A binder for this site has to reconcile two kinds of chemistry: exposed aromatic and aliphatic groups that favor burial, and nearby charged groups that are costly to strip of water. The target is the [ribosomal protein bS18]-alanine N-acetyltransferase of Staphylococcaceae, and the binder is a helical miniprotein of 91 residues. All structures and binding effects here are computed, and no binder was made or assayed.

Target sequence: MEKQSIVIRPMNSDDVPAVQKIEVVSFPDSPWTEETYVHELCNNHFAHYFVAEKNDVIVGYIGLWIVVDDAQITTIAVSPESRGNGYANTLMDFIIDYCKPTVRQISLEVNVNNYHAIKLYESKGFVYGGIRKDYYGAGKDAHVMWVRLDGEKY

Starting binder: SELSEEERQRRYRRQVQLVSEMSSVVKNPDASDEELEDAAEEFLEKMGELSENPEILAALAKFREELPENPRETMKKYVVEFAKLLVSEYQ

Computed backbone of the complex, before any changes:
Amino acid sequence: MEKQSIVIRPMNSDDVPAVQKIEVVSFPDSPWTEETYVHELCNNHFAHYFVAEKNDVIVGYIGLWIVVDDAQITTIAVSPESRGNGYANTLMDFIIDYCKPTVRQISLEVNVNNYHAIKLYESKGFVYGGIRKDYYGAGKDAHVMWVRLDGEKY
Amino acid sequence: SELSEEERQRRYRRQVQLVSEMSSVVKNPDASDEELEDAAEEFLEKMGELSENPEILAALAKFREELPENPRETMKKYVVEFAKLLVSEYQ
């Protein structure tokens, strides 16, 4: 039964308090503030942010910048209570479909030690494209990963 | 510290706004050469005051050097370059 399906919709400023609660537990080292989220929503013309809702409760979110025909995912998170339900997978599918009409490629940065996220991204066709040393702190490098949406190969 | 992180995030937001404002002028097909140059000069000045990132500072120098020959095309190029640099730095 589809009663349990989630709704993905544009994030608005009224969502920011709930998003912030997920943000601080998901990114404890450097969480974005409510002010940063509001600025992204109201003042950043490149920003495209979405929430996942289940029964009127925000269970996750995803955000990206689209500049010309390049997109870069800035954030993705699912609330700890809602993990294990495939919501990160659903958010990624949504963003890929959202980008297909106009975007040539999507990129993201992920901690090299976050093998669960890397496997998710690989399952969506993302490939390794480089390393940014010490991006998450001393000795904590980031993978840069990309996927082409225009049918070309890297 | 928390205060240092708050200031870092304020500077990020101001830098993003500067890139967005430049992008809006470049996307306007009716913007005059003067409007393009004024937007680029404001961007160069304000971004230079906000950033301590060597990659951003180097990109500002290259942007200033390239700007006079082809303002609109140069600004289109550097809107993309600065957006990428900001996303990389803040993550």

Each round makes replacements in the parent, the best design up to that point, and is judged against it.

## Round 1: Positions 9 and 12

What happens when Q9E and Y12R put charges into the binder's first helix? The variant underperforms in silico and is dropped. In the parent, Gln9 hydrogen-bonds to the target's Pro31 backbone, Thr33 and Thr36, while Tyr12 rests against the target's Trp32 and Thr36. Burying charge here may be costly, but the variant cannot be placed reliably, so its contacts are unknown.

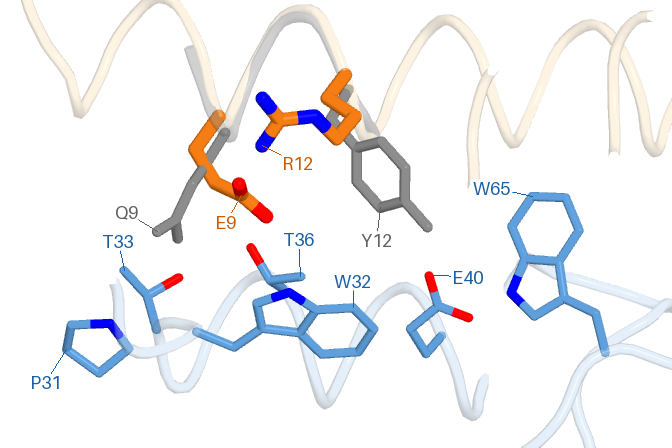
Q9E and Y12R, overlaid on the parent's pose near target Trp32, Thr33 and Thr36, with old side chains gray, new ones orange and target residues blue. In every panel, a dashed line is a polar contact in that particular model; the text follows the consensus of the predictions, so the two can differ.

## Round 2: Positions 12 and 91

Y12F removes a hydroxyl and Q91N shortens an amide side chain; how does the pair fare? Predicted affinity decreases, and the parent stays. Gln91, at the binder's tip, hydrogen-bonds to the target's Thr74 backbone and leans on its Tyr135. Asparagine may fall short, though the binding mode is uncertain and either replacement could be responsible.

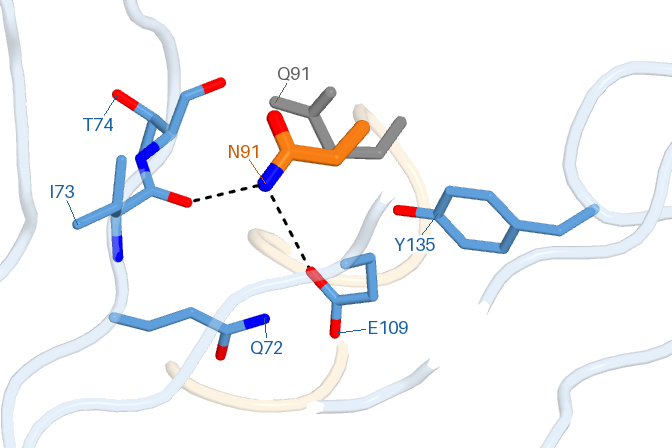
Q91N beside target Thr74 and Tyr135.

## Round 3: Positions 86 and 91

What follows from L86M with Q91T? The design is inferior by the score and is set aside. Leu86, in the fourth helix, only grazes the target's Trp65, and threonine lacks the reach of Gln91 toward the target's Thr74. No dependable pose emerges, so losing that hydrogen bond is only a possible cause.

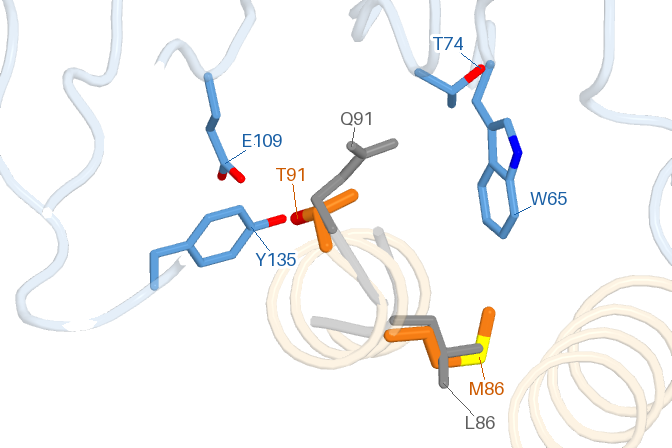
Q91T and L86M, overlaid on the parent's pose near target Trp65, Thr74 and Tyr135.

## Round 4: Position 80

How does V80I, one added carbon in the fourth helix, affect the complex? It is predicted to destabilize it, so the parent stands. Val80 lies against the target's Val67 and Val68, which would seem suitable neighbors for isoleucine. The variant has no trustworthy placement, and the contacts offer no explanation.

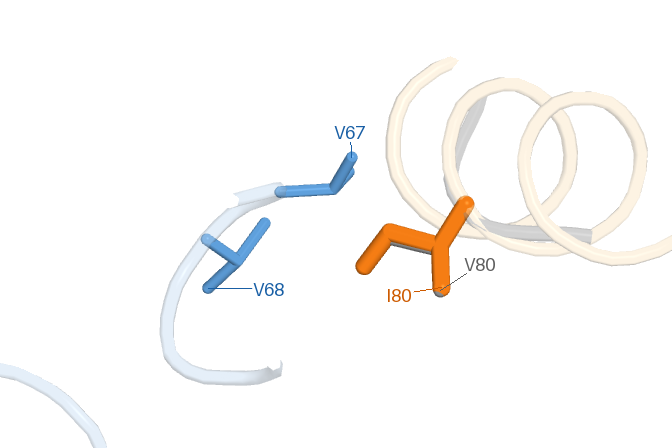
V80I, overlaid on the parent's pose beside target Val67 and Val68.

## Round 5: Position 27

What does K27M do in the first helix? The modelled interface improves, and this becomes the parent. Lys27 has no lasting partner, whereas Met27 meets the target's Val68, plausibly because a flexible, uncharged chain suits that nonpolar group. Other contacts shift too: binder Tyr12 gains the target's Trp65, and binder Glu5 loses its hydrogen bond to the target's Ser30.

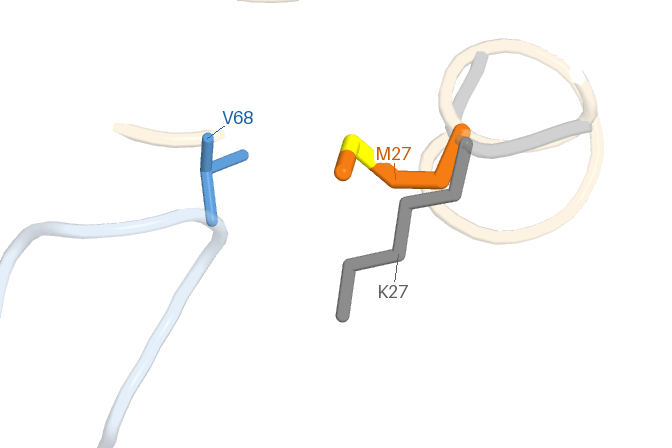
K27M beside target Val68, with the old binder overlaid on the new pose.

## Round 6: Position 19

Does V19L, also in the first helix, make a difference? Predicted affinity increases greatly, and Leu19 is carried forward. Both side chains touch the target's Phe46, so no new partner accounts for the gain. Leucine probably covers the ring better, and it also favors a helix more than valine does.

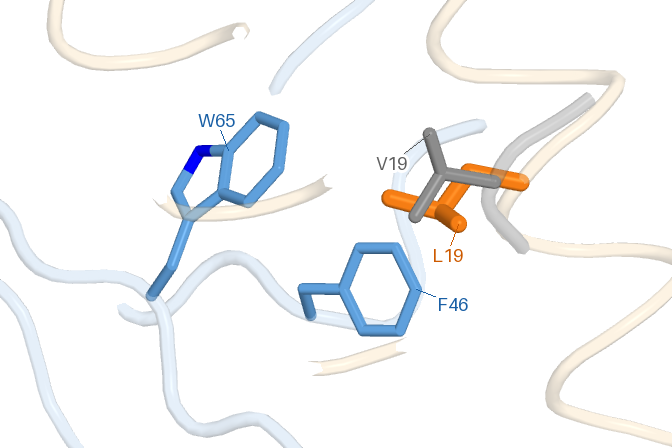
V19L near target Phe46 and Trp65.

## Round 7: Position 13

What is the effect of removing a charge with R13M? The score is essentially unchanged, and the parent is retained. Met13 still lies along the target's Glu35 and His39 but gives up the arginine's salt bridge to Glu35 and hydrogen bond to Thr36. Binder Arg10 takes over the salt bridge, which may compensate.

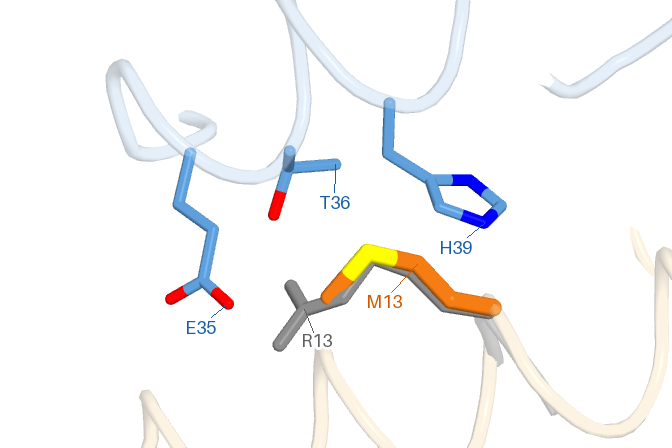
R13M among target Glu35, Thr36 and His39.

## Round 8: Positions 13 and 84

And if R13T is combined with K84L? The modelled interface deteriorates sharply, and both are discarded. Thr13 keeps only the target's His39. Leu84, in the fourth helix, touches the target's Gln72 but forfeits the lysine's salt bridge to Asp70, and binder Glu55 loses one to the target's Arg132. Leaving Asp70 without its polar partner may hurt, although the replacements cannot be separated.

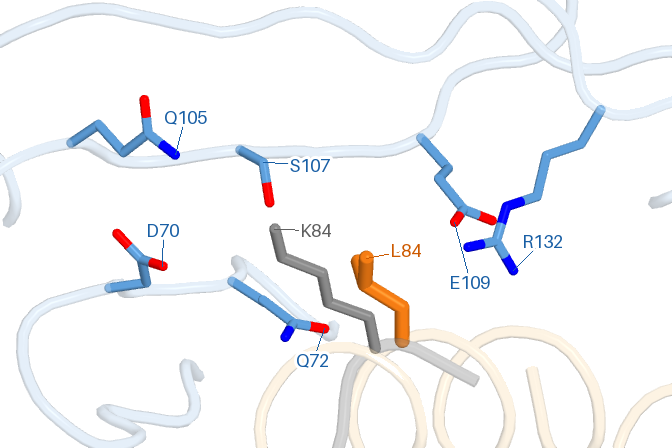
K84L near target Asp70 and Gln72.

## Round 9: Positions 80 and 84

How do V80I and K84H perform together? They outperform the parent in silico, and both are kept. Ile80 touches the target's Val68 and Asp70, as valine does in this parent. His84 trades the salt bridge for hydrogen bonds to the target's Asp70 and Gln72, and also contacts its Trp146. A polar ring seems well suited here, but V80I was tried alone only in an earlier parent, so the credit stays shared.

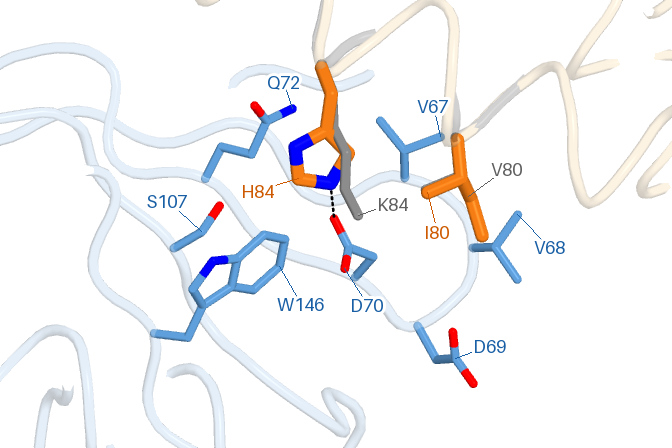
K84H and V80I near target Val68, Asp70, Gln72 and Trp146.

## Round 10: Position 27

How does M27L compare? Predicted affinity holds about level, and Met27 stays. The shorter leucine only brushes the target's Val68, suggesting that close contact there is not essential.

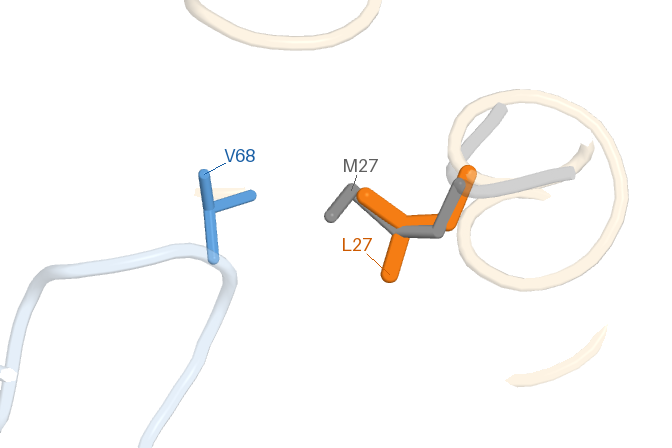
M27L beside target Val68.

## Round 11: Position 83

What does A83N bring to the fourth helix? It is predicted to destabilize the complex severely and is rejected. Ala83 nestles against the target's Trp65 and Val67, while its backbone hydrogen-bonds to the target's Gln72. A larger, polar group probably fits poorly, though the variant's pose is too uncertain to show this.

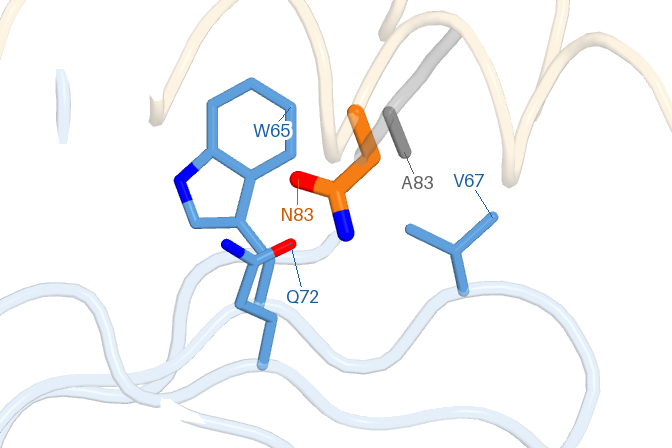
A83N among target Trp65, Val67 and Gln72.

## Round 12: Position 89

Does E89Y, near the end of the fourth helix, matter? The variant ties with the parent in silico and is not adopted. Neither side chain engages the target consistently. Binder Gln9 and Tyr12 lose some contacts, without evident cost.

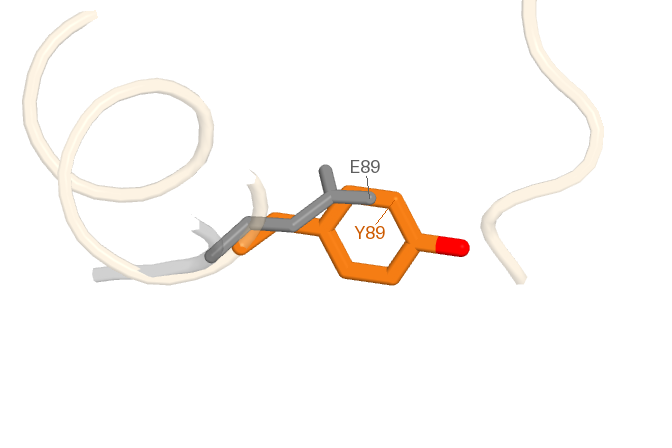
E89Y, with no target residue close enough to draw.

## Round 13: Position 83

What about A83T? The design is far inferior by the score, so alanine remains. Thr83 still touches the target's Trp65 and Val67, but the backbone hydrogen bond to Gln72 disappears. Binder Ser88 loses its bonds to the target's Arg132 and Tyr135, while His84 gains one to Arg132. The extra bulk may displace the helix.

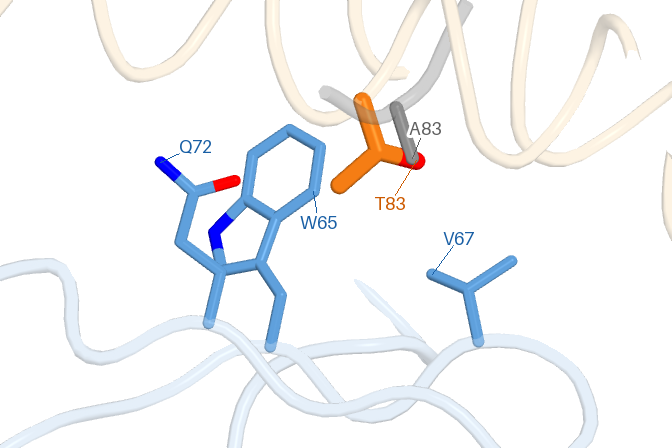
A83T among target Trp65, Val67 and Gln72.

## Round 14: Positions 20 and 88

S20H and S88Y put rings on the first and fourth helices; with what result? The pair is predicted to stabilize the complex and enters the parent. His20 keeps the serine's contact with the target's Phe46 and adds its His45. Tyr88 lies against the target's Glu109 and Arg132, giving up the serine's hydrogen bonds to both and to Tyr135. Broader coverage may explain the gain, but neither replacement is isolated.

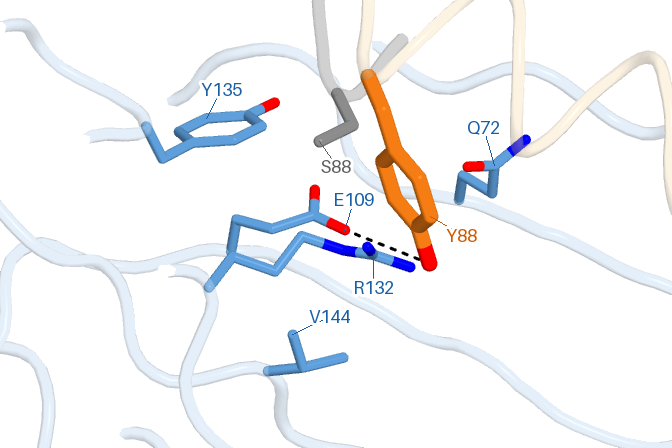
S88Y near target Glu109, Arg132 and Tyr135.

## Round 15: Positions 16 and 83

What comes of V16I with A83M? Predicted affinity decreases steeply, and neither is kept. Ile16, in the first helix, adds the target's Asn44 to its contacts with Phe46 and Trp65. Met83 extends to the target's Asp70 and Ala71, but its backbone bond to Gln72 goes, as does binder His84's bond to Asp70. Crowding at 83 would fit the earlier rounds, although Ile16 may contribute.

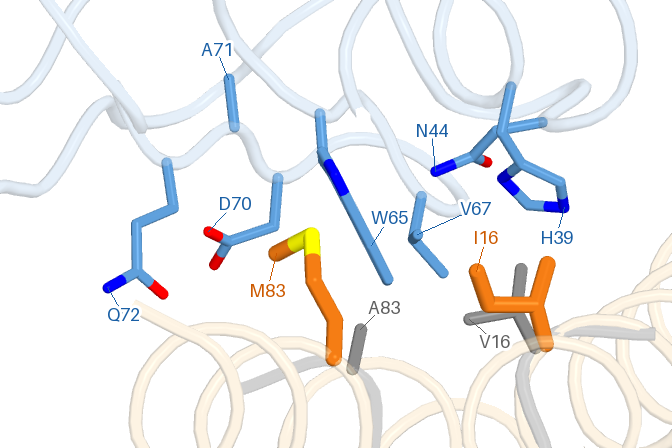
A83M and V16I near target Asn44, Trp65, Asp70 and Gln72.

## Round 16: Positions 13 and 88

R13W adds a ring while Y88A removes one; what is the balance? The modelled interface is about as good as before, and the parent continues. Trp13 spans the target's Glu35 and His39 without the arginine's hydrogen bond to His39. Ala88 keeps the target's Arg132 but loses Glu109. Both positions may be tolerant, or the effects may cancel.

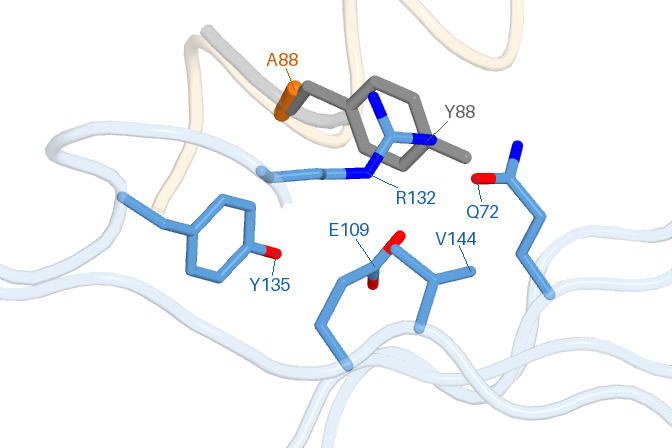
Y88A near target Glu109 and Arg132.

## Round 17: Positions 10 and 20

How do R10E and H20A fare in the first helix? The variant underperforms in silico and is left behind. Position 10 has no steady partner with either charge. Ala20 retains the target's Phe46 but loses His45, a plausible cause, though reversing the charge at 10 could also matter near the target's acidic residues.

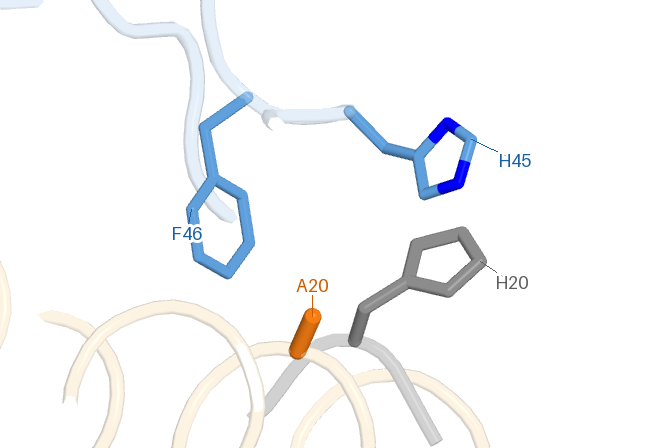
H20A beside target His45 and Phe46.

## Round 18: Position 27

What happens with M27W? It is much inferior by the score, and methionine is retained. Met27 rests on the target's Val68, where a bulky, rigid indole may not fit. Without a credible pose, that remains an inference.

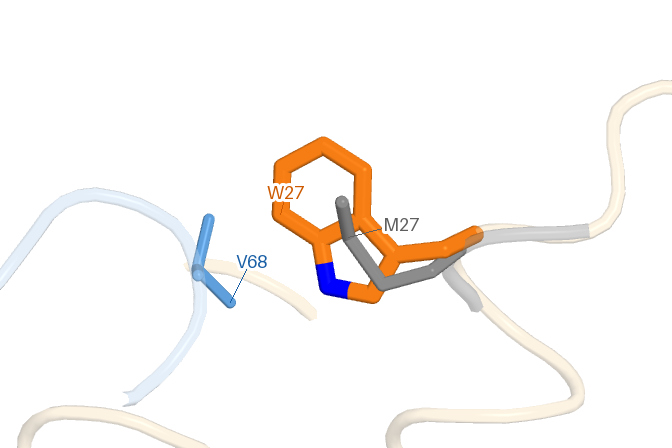
M27W, overlaid on the parent's pose beside target Val68.

## What the target asks of a binder

The best design comes from round 14 and carries V19L, S20H, K27M, V80I, K84H and S88Y. It is far superior to the start by the score, and its interface is predicted with confidence.

Final binder: SELSEEERQRRYRRQVQLLHEMSSVVMNPDASDEELEDAAEEFLEKMGELSENPEILAALAKFREELPENPRETMKKYVIEFAHLLVYEYQ

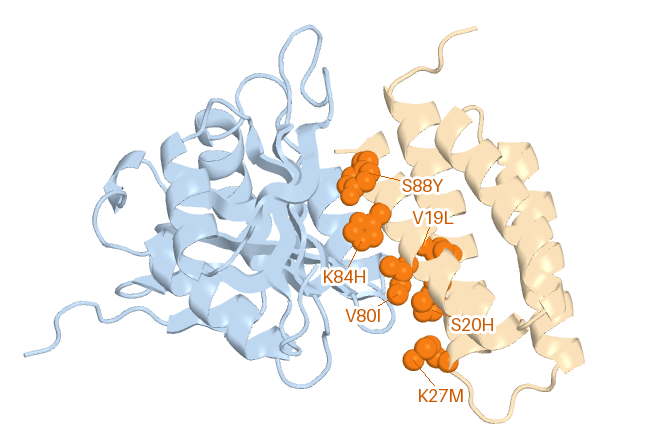
The whole final complex, with the target pale blue, the binder pale orange and side chains that differ from the start as orange spheres.

The predictions favor covering the target's Phe46 and Trp65 with the binder's first helix. Leu19 gives the largest gain from a single replacement, alongside Tyr12, Val16 and His20, which also reaches the target's His45. Position 27, by the target's Val68, suits a medium nonpolar chain such as methionine or leucine.

On the fourth helix, they favor a tiny Ala83 against the target's Trp65 and Val67, with aliphatic Ile80 and Val87 on either side. Position 84 appears to want a polar partner for the target's Asp70 and Gln72, such as histidine. Gln91 is worth keeping at the target's Thr74, although it was never replaced alone. Positions 13 and 89 allow some variety, and the need for tyrosine at 88 is unproven.

The models argue most clearly against enlarging Ala83 or putting tryptophan at 27. More tentatively, they disfavor charges at 9 and 12, a shorter side chain at 91, and leucine at 84.